# Antibody replacements at the interface with a DUF5666 protein

The target was a DUF5666 domain-containing protein, or possibly one domain of it: MNLSRRILPVMLLLPAAAMAQQPARRGPNGGPVVTADGHPIELVLSGTTLTLFVSEENGRPMSSARANGRVTVQAAGQTATVTLAPAEPNRLVGTLAAPLAPGARVVFTGTLSDGHRVTARYVVE

The starting antibody Fv, numbered sequentially along each chain: VH: EVQLVESGGGLVQPGGSLRLSCAASGFTISDYWMHWVRQAPGKGLEWVAAINPDSGNTYYADSVKGRFTISADTSKNTAYLQMNSLRAEDTAVYYCSRDDFLLTIDVWGQGTLVTVSS VL: DIQMTQSPSSLSASVGDRVTITCRASQDIYSRLAWYQQKPGKAPKLLIYSASSLQSGVPSRFSGSRSGTDFTLTISSLQPEDFATYYCQQDYKLAFTFGQGTKVEIK

Predicted structure:
């Protein structure tokens, strides 16, 4: 074995052990909601489709027309980056190489339509 | 090794134009936001412009809007700043920079000096 | 848009001193604040991101903290190589804005 793996920033995400003992907060589309830098953001996973629903600080749906971003997925010691495309009215959508298993870590980084930069972290349940 | 190298600075008269180039090596610019930040002699840092090379979305400081255009050529791994209608207050060292979003701006070039003077 | 007010504009300190530089945002920016070091004739260098996270390769004597819209850079034991100007910068919203800088001089 002569391939060196890059040191992963695996400690960017904390284990979600505490969440296993409490109900996850769920959004209107059935996915977990994280308030990221003041913006509620819901993650929905369906097969290989990853969808983020973006909101204003007051929780109202926010247009994704000029929004952009990416998701970094960490699973099984591997890290992959998925670029998201806006899908109106308030979604950012990406395609995964494979469905995510429970315990995978998902980090969204994006710029919303009003120029706000947000980071949201999830652990797949 | 990760490096940004600016070029194209120089002396120009008011109302003139210059095009700055920022050659990136050791990484692919389409993976990062690219910025221009300037610093007038003896002064602080001022953000100028940004681009996401994948989406093409661009952003400008009010002081340069309509006069400057940021762009990127991913095939050459190079970002650009087209500066038109230059004014004396545009005199500065212009830094190209890479934005890792989580780290914010984590890599800077050494800068190129633009002097706007009669 | 978002003003970053940095203080002091300059300070003098001795090797080994604890140095504190502050930055106040004109509105809530959460933890989206970075600190840079710039030595004369050189480009800025990232020290702290996300208010308190230390960039790789930066000595542990540097630390950052946040209280509401007030942010602090601390150098726990000043070294001769820490002579520089320090800038805060918000990355909460484009356009990015910087504080005006703090020049740290070694006695």
């Amino acid at each position: 074995m002569n391939l060196s793996r890059r040191i992963l920033p695996v400690m960017l995400l904390l284990p979600a052990a505490a969440m296993a003992q409490q109900p996850a907060r769920r959004g209107p589309n059935g996915g977990p909601v994280v308030t990221a830098d003041g913006h509620p953001i819901e993650l929905v996973l369906s097969g290989t489709t990853l969808t983020l629903f973006v909101s204003e600080e007051n929780g109202r749906p926010m247009s994704s027309a000029r929004a952009n971003g990416r998701v970094t997925v960490q699973a099984a010691g591997q890290t992959a980056t998925v670029t998201l495309a806006p899908a109106e009215p308030n979604r950012l959508v990406g395609t995964l190489a494979a469905p995510l298993a429970p315990g995978a870590r998902v980090v969204f980084t994006g710029t919303l339509s009003d120029g706000h930069r947000v980071t949201a972290r999830y652990v797949v349940e | 090794e990760v490096q940004l190298v600016e070029s194209g600075g120089g002396l120009v008269q008011p109302g003139g134009s210059l095009r700055l180039s920022c050659a990136a090596s050791g990484f692919t610019i389409s993976d990062y936001w690219m910025h221009w930040v300037r610093q007038a002699p003896g002064k602080g840092l001022e953000w100028v412009a940004a681009i996401n090379p994948d989406s093409g979305n661009t952003y400008y400081a009010d002081s340069v809007k309509g006069r400057f255009t940021i762009s990127a050529d991913t095939s050459k791994n190079t970002a650009y700043l087209q500066m038109n209608s230059l004014r004396a207050e545009d005199t500065a060292v212009y830094y190209c920079s890479r934005d890792d979003f989580l780290l914010t701006i984590d890599v800077w070039g050494q800068g190129t000096l633009v002097t706007v003077s009669s | 848009d978002i003003q970053m007010t940095q203080s002091p504009s300059s300070l003098s300190a001795s090797v080994g001193d604890r140095v504190t530089i502050t930055c106040r945002a004109s509105q809530d920016i959460y933890s989206r604040l970075a600190w840079y070091q710039q030595k004369p004739g050189k480009a800025p260098k990232l020290l702290i991101y996300s208010a308190s996270s230390l960039q790789s390769g930066v000595p542990s004597r540097f630390s950052g903290s946040r209280s509401g819209t007030d942010f602090t850079l601390t150098i726990s034991s000043l070294q001769p190589e820490d002579f520089a100007t320090y800038y805060c910068q918000q990355d909460y919203k484009l356009a990015f804005t910087f504080g005006q800088g703090t020049k740290v001089e070694i006695k």

Every structure and every effect on binding described here came from computation, with nothing measured at the bench.

## The CDR3 loops and the target's strands

The first trial, heavy-chain L102->N, had lower predicted affinity than the starting design. This CDR-H3 leucine had rested against the target's T109 and T119, whereas the asparagine variant could not be placed reliably on the target. A polar amide was probably a poor substitute for a greasy side chain lying across threonine methyl groups.

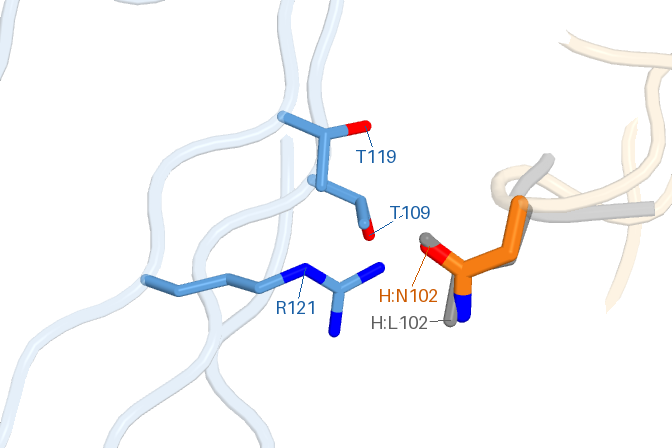
Heavy-chain L102->N near target T109, T119 and R121, with the old side chain in gray, the new one in orange and target residues in blue. Throughout, dashed lines are the polar contacts of just the one model drawn; the text follows the consensus of the predictions, so the two can differ.

Light-chain K93->P, in CDR-L3, was predicted to be very damaging. The lysine had leaned on target G115 and H116, and with proline the binding geometry became uncertain. Both neighbors, light-chain Y92 and L94, made backbone hydrogen bonds to the target, so proline's rigid ring may have distorted a stretch that needed a precise shape.

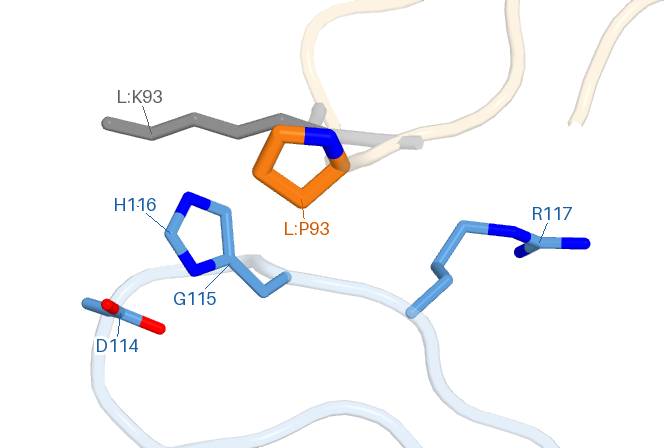
Light-chain K93->P, laid onto the earlier design's pose, with target D114, G115, H116 and R117.

Predicted affinity was also far lower with light-chain D91->N. The aspartate had used its backbone to hydrogen-bond with target R117. Asparagine could in principle do the same, yet no convincing complex emerged. The likelier loss was the negative charge beside that arginine.

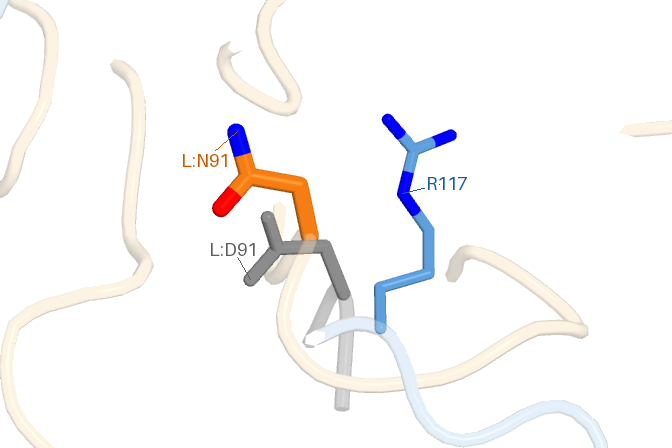
Light-chain D91->N beside target R117.

Heavy-chain D99->G was expected to hurt badly. This CDR-H3 aspartate had formed a salt bridge with target R117, and the glycine variant had no dependable pose. Glycine removed the carboxylate and added flexibility, either of which could have mattered. Together with the previous trial, it suggested that R117 needed acidic company.

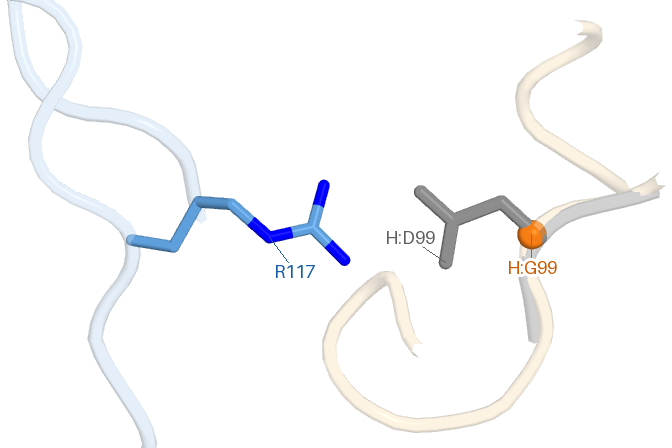
Heavy-chain D99->G, laid onto the earlier design's pose, with target R117.

Further along CDR-H3, heavy-chain T104->G was predicted to be damaging, though less severely. The threonine had no consistent contact with the target, so contacts did not explain the result or the variant's uncertain placement. Glycine may have loosened the loop.

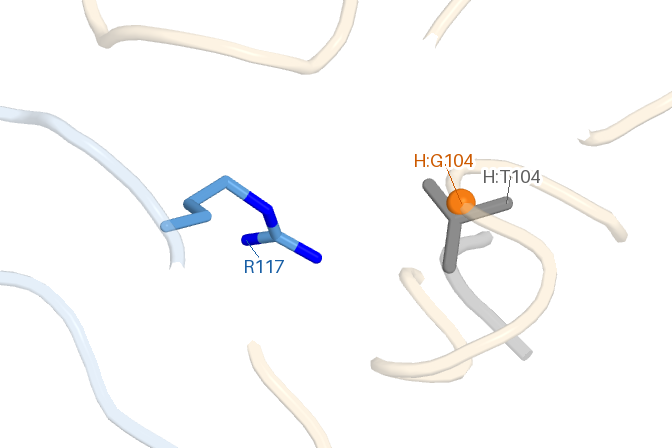
Heavy-chain T104->G, shown with target R117.

## The CDR1 loops and CDR-H3

Heavy-chain Y32->V was predicted to be tolerated, with essentially no change in affinity. Tyrosine and valine alike only grazed target R70 from CDR-H1, suggesting that the ring contributed little. A hydrogen bond appeared between heavy-chain D54 and target T83 without any clear benefit, and the starting design remained the incumbent.

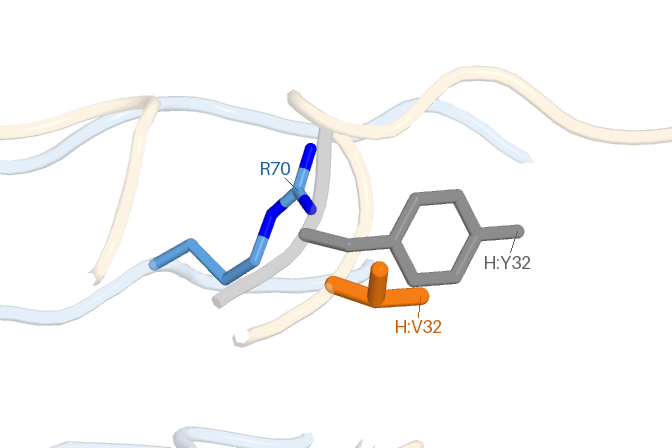
Heavy-chain Y32->V near target R70.

With light-chain R32->W, predicted affinity was much lower. The CDR-L1 arginine had lain against target D37 and R117, forming a salt bridge with the former despite sharing the latter's charge. The tryptophan variant yielded no trustworthy pose. Any relief from repulsion was apparently outweighed by losing the charge that complemented D37, or by the bulk of the indole.

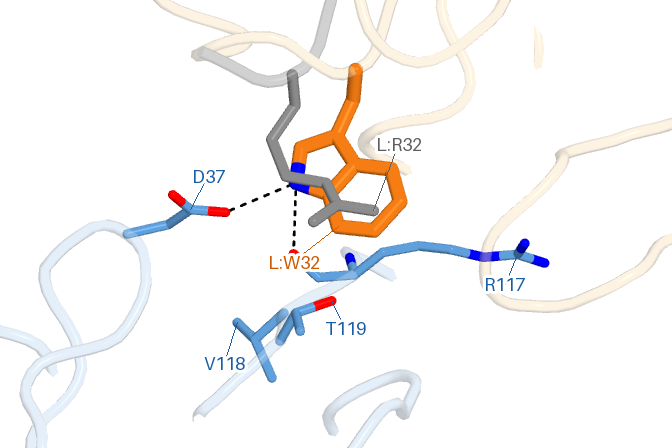
Light-chain R32->W among target D37, R117, V118 and T119.

Heavy-chain L102->P was expected to hurt a great deal, more than asparagine had. Where leucine had covered target T109 and T119, proline left the complex poorly defined. Being nonpolar was evidently not enough: proline has less reach and restricts the backbone, which could have reshaped CDR-H3.

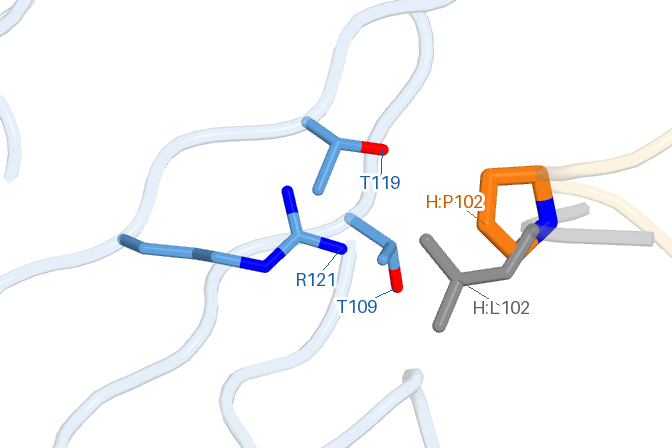
Heavy-chain L102->P with target T109, T119 and R121.

Light-chain Y30->R left predicted affinity about where it was. The CDR-L1 tyrosine had touched target D37 and G38; arginine kept the D37 contact and added a salt bridge to it. Heavy-chain S30, W33 and D54 gained contacts with target R70, N68 and T83, respectively. However, heavy-chain L102 came away from target T109 and T119, and light-chain R32 no longer packed against D37. Gains and losses seemed to cancel, and the replacement was not kept.

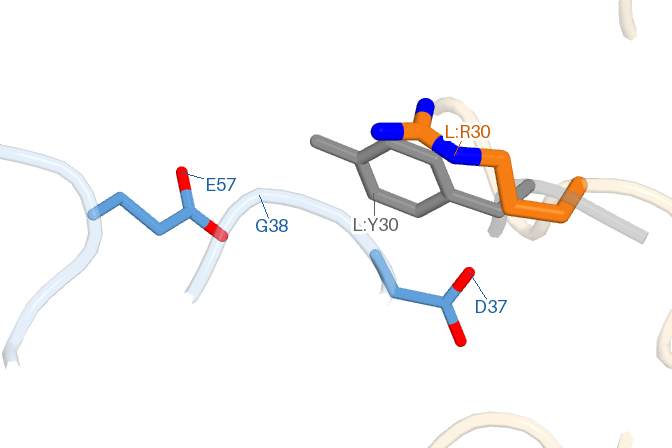
Light-chain Y30->R with target D37, G38 and E57.

## CDR-H2 and the surface around target N68

Heavy-chain N52->D was predicted to be tolerated but to offer no advantage. The asparagine had only brushed target N68, while aspartate formed a hydrogen bond with it. Elsewhere, light-chain R32 lost its salt bridge to target D37, perhaps offsetting the gain. The incumbent stayed.

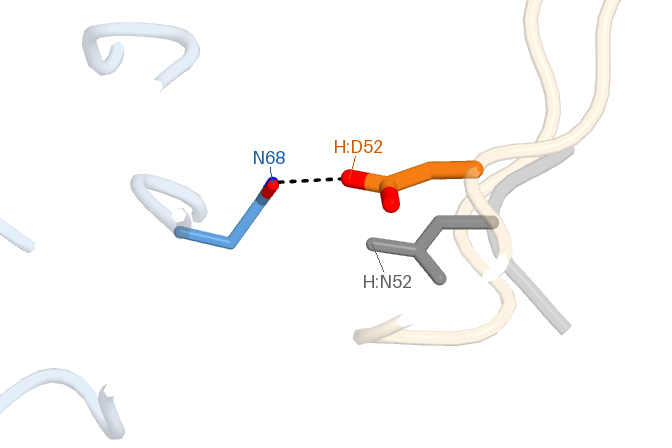
Heavy-chain N52->D beside target N68.

Predicted affinity was higher with heavy-chain N57->Y, and this design became the incumbent. Asparagine had scarcely reached target R66 and N68, but tyrosine settled against both. A broad aromatic ring is well suited to lying along arginine and amide side chains. New hydrogen bonds also linked the heavy-chain S30 backbone to target R70, heavy-chain D54 to target T83, and heavy-chain S55 to target N68. The first two had appeared in neutral trials, so the ring's packing and the S55 bond were the more plausible sources of the gain.

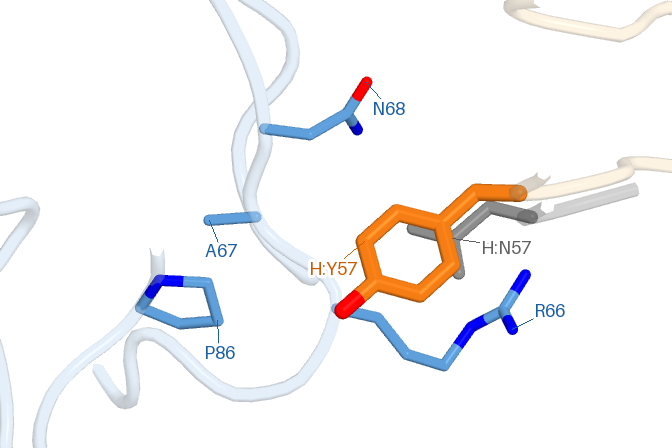
Heavy-chain N57->Y with target R66, A67, N68 and P86.

## The side facing the target's N-terminus

Against the new incumbent, heavy-chain L103->W was predicted to be highly damaging. The CDR-H3 leucine had made no lasting target contact, and the tryptophan variant had no well-defined binding position. The contacts offered no explanation, although such a large ring might have crowded the loop or the junction between the antibody chains.

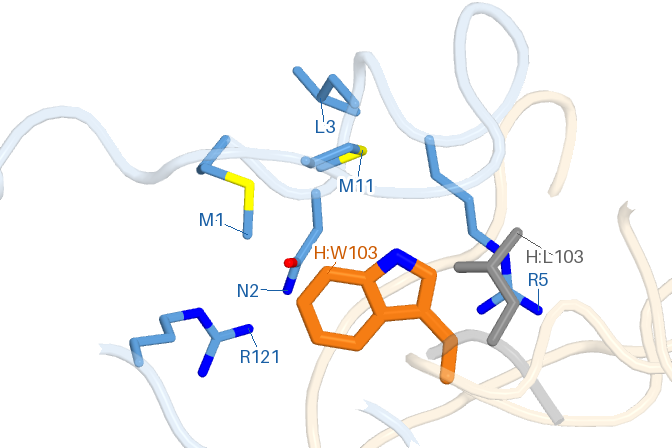
Heavy-chain L103->W with target M1, N2, L3, R5, M11 and R121.

Light-chain Q55->E, in CDR-L2, was expected neither to help nor to hurt. Neither side chain engaged the target consistently, so the added charge had no steady partner. A hydrogen bond between light-chain Y92 and target H116 disappeared at no evident cost. The replacement was not carried forward.

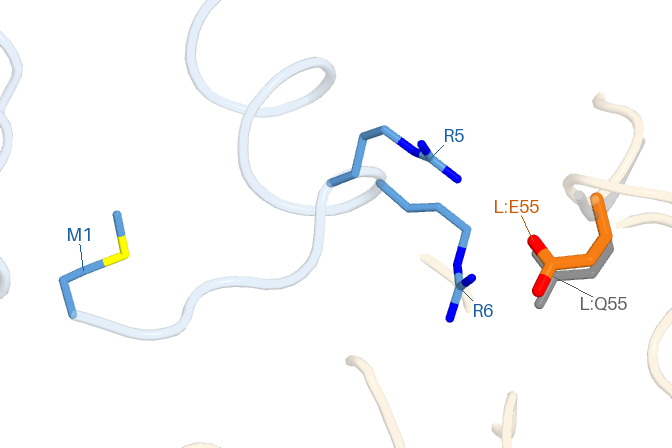
Light-chain Q55->E with target M1, R5 and R6.

## Around target E57, T109 and R66

Light-chain Y92->R, in CDR-L3, was predicted to be strongly advantageous and joined heavy-chain Y57 in the incumbent. The tyrosine had packed against target D37 and H116, hydrogen-bonded to E57 and H116, and paired backbone to backbone with R117. Arginine preserved the H116 and R117 interactions, formed a salt bridge with E57 and hydrogen-bonded to the backbone of D37. Light-chain Y30 also gained a hydrogen bond to target E57.

A long, positively charged hydrogen-bond donor probably suited this acidic patch better than a neutral ring. The predicted gain came even though heavy-chain W33, D54 and S55 lost interactions with target T111, T83 and N68, respectively.

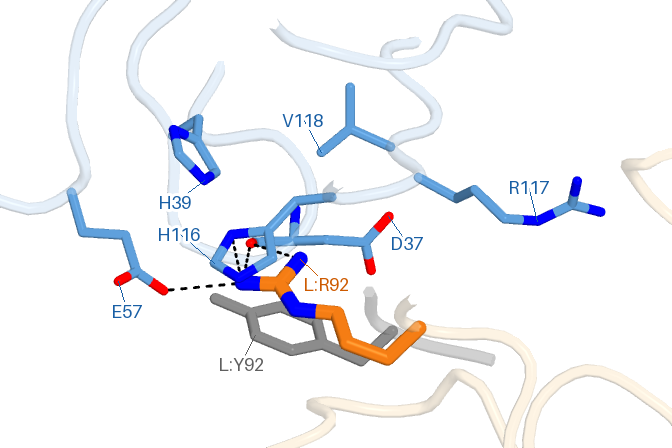
Light-chain Y92->R among target D37, H39, E57, H116, R117 and V118.

Heavy-chain L102->I was expected to help, and it too entered the incumbent. By then, leucine touched target L8, M11, T109 and T119. Isoleucine retained only M11 and T109, while neighboring heavy-chain F101 gained packing against target V118. The extent of contact therefore did not explain the result. Unlike asparagine or proline, isoleucine preserved a sizable aliphatic side chain, and its branching near the backbone may have steadied the loop.

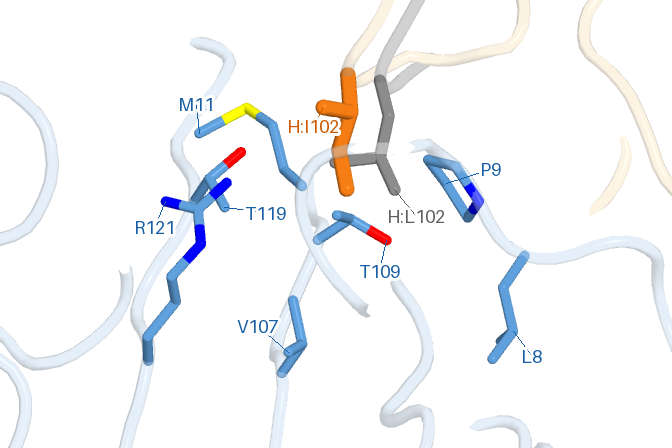
Heavy-chain L102->I with target L8, P9, M11, V107, T109, T119 and R121.

Heavy-chain Y57->R gave lower predicted affinity, so tyrosine stayed. In this incumbent, the ring only skimmed target R66 and N68. Arginine pressed against both, but heavy-chain S55 lost its packing on N68. Closer contact was evidently insufficient, possibly because it brought a positive charge up against R66.

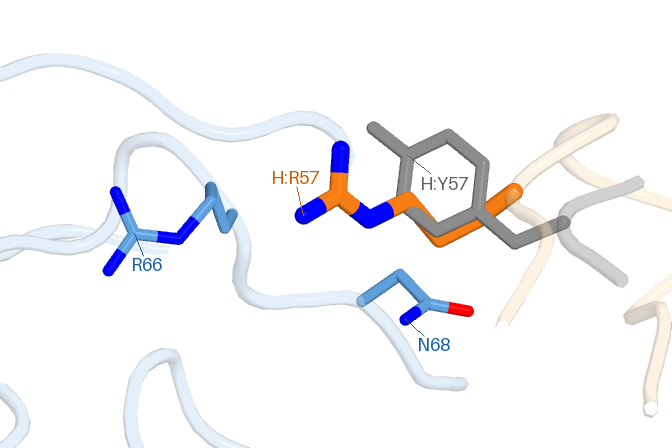
Heavy-chain Y57->R with target R66 and N68.

## What the predictions favor on this target

The best design combined heavy-chain N57->Y/L102->I with light-chain Y92->R. Its predicted affinity was far higher than the starting design's, and its interface was modelled with confidence.

The final sequence was: VH: EVQLVESGGGLVQPGGSLRLSCAASGFTISDYWMHWVRQAPGKGLEWVAAINPDSGYTYYADSVKGRFTISADTSKNTAYLQMNSLRAEDTAVYYCSRDDFILTIDVWGQGTLVTVSS VL: DIQMTQSPSSLSASVGDRVTITCRASQDIYSRLAWYQQKPGKAPKLLIYSASSLQSGVPSRFSGSRSGTDFTLTISSLQPEDFATYYCQQDRKLAFTFGQGTKVEIK

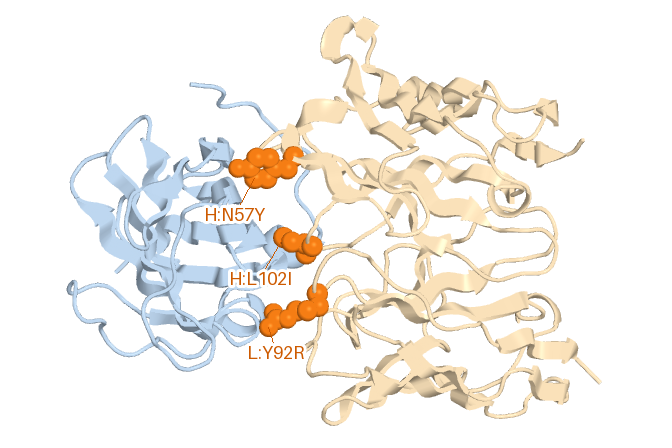
The whole final complex, with the target in pale blue, the binder in pale orange and side chains that differ from the start as orange spheres.

Target R117 was the center of the modelled interface. The predictions favored aspartates at heavy-chain 99 and light-chain 91, both of which formed salt bridges with it in the final design. Heavy-chain F101 and light-chain F96 packed against it, although neither was varied. Beside this center, target D37 and E57 were best met by arginines at light-chain 32 and 92.

Around target T109 and M11, the preference at heavy-chain 102 was aliphatic, with isoleucine ahead of leucine. Near target R66 and N68, heavy-chain 57 did best with a neutral aromatic ring, even though its final contact was light. Heavy-chain 32 and 52 and light-chain 30 and 55 each tolerated the one replacement tried.

The predictions argued against removing the acids around target R117, placing arginine against target R66, or putting asparagine at heavy-chain 102. They also disfavored proline at heavy-chain 102 or light-chain 93, tryptophan at light-chain 32 or heavy-chain 103, and glycine at heavy-chain 104. This target appeared to want complementary charges and snug nonpolar packing, presented by CDR3 loops that kept their shape.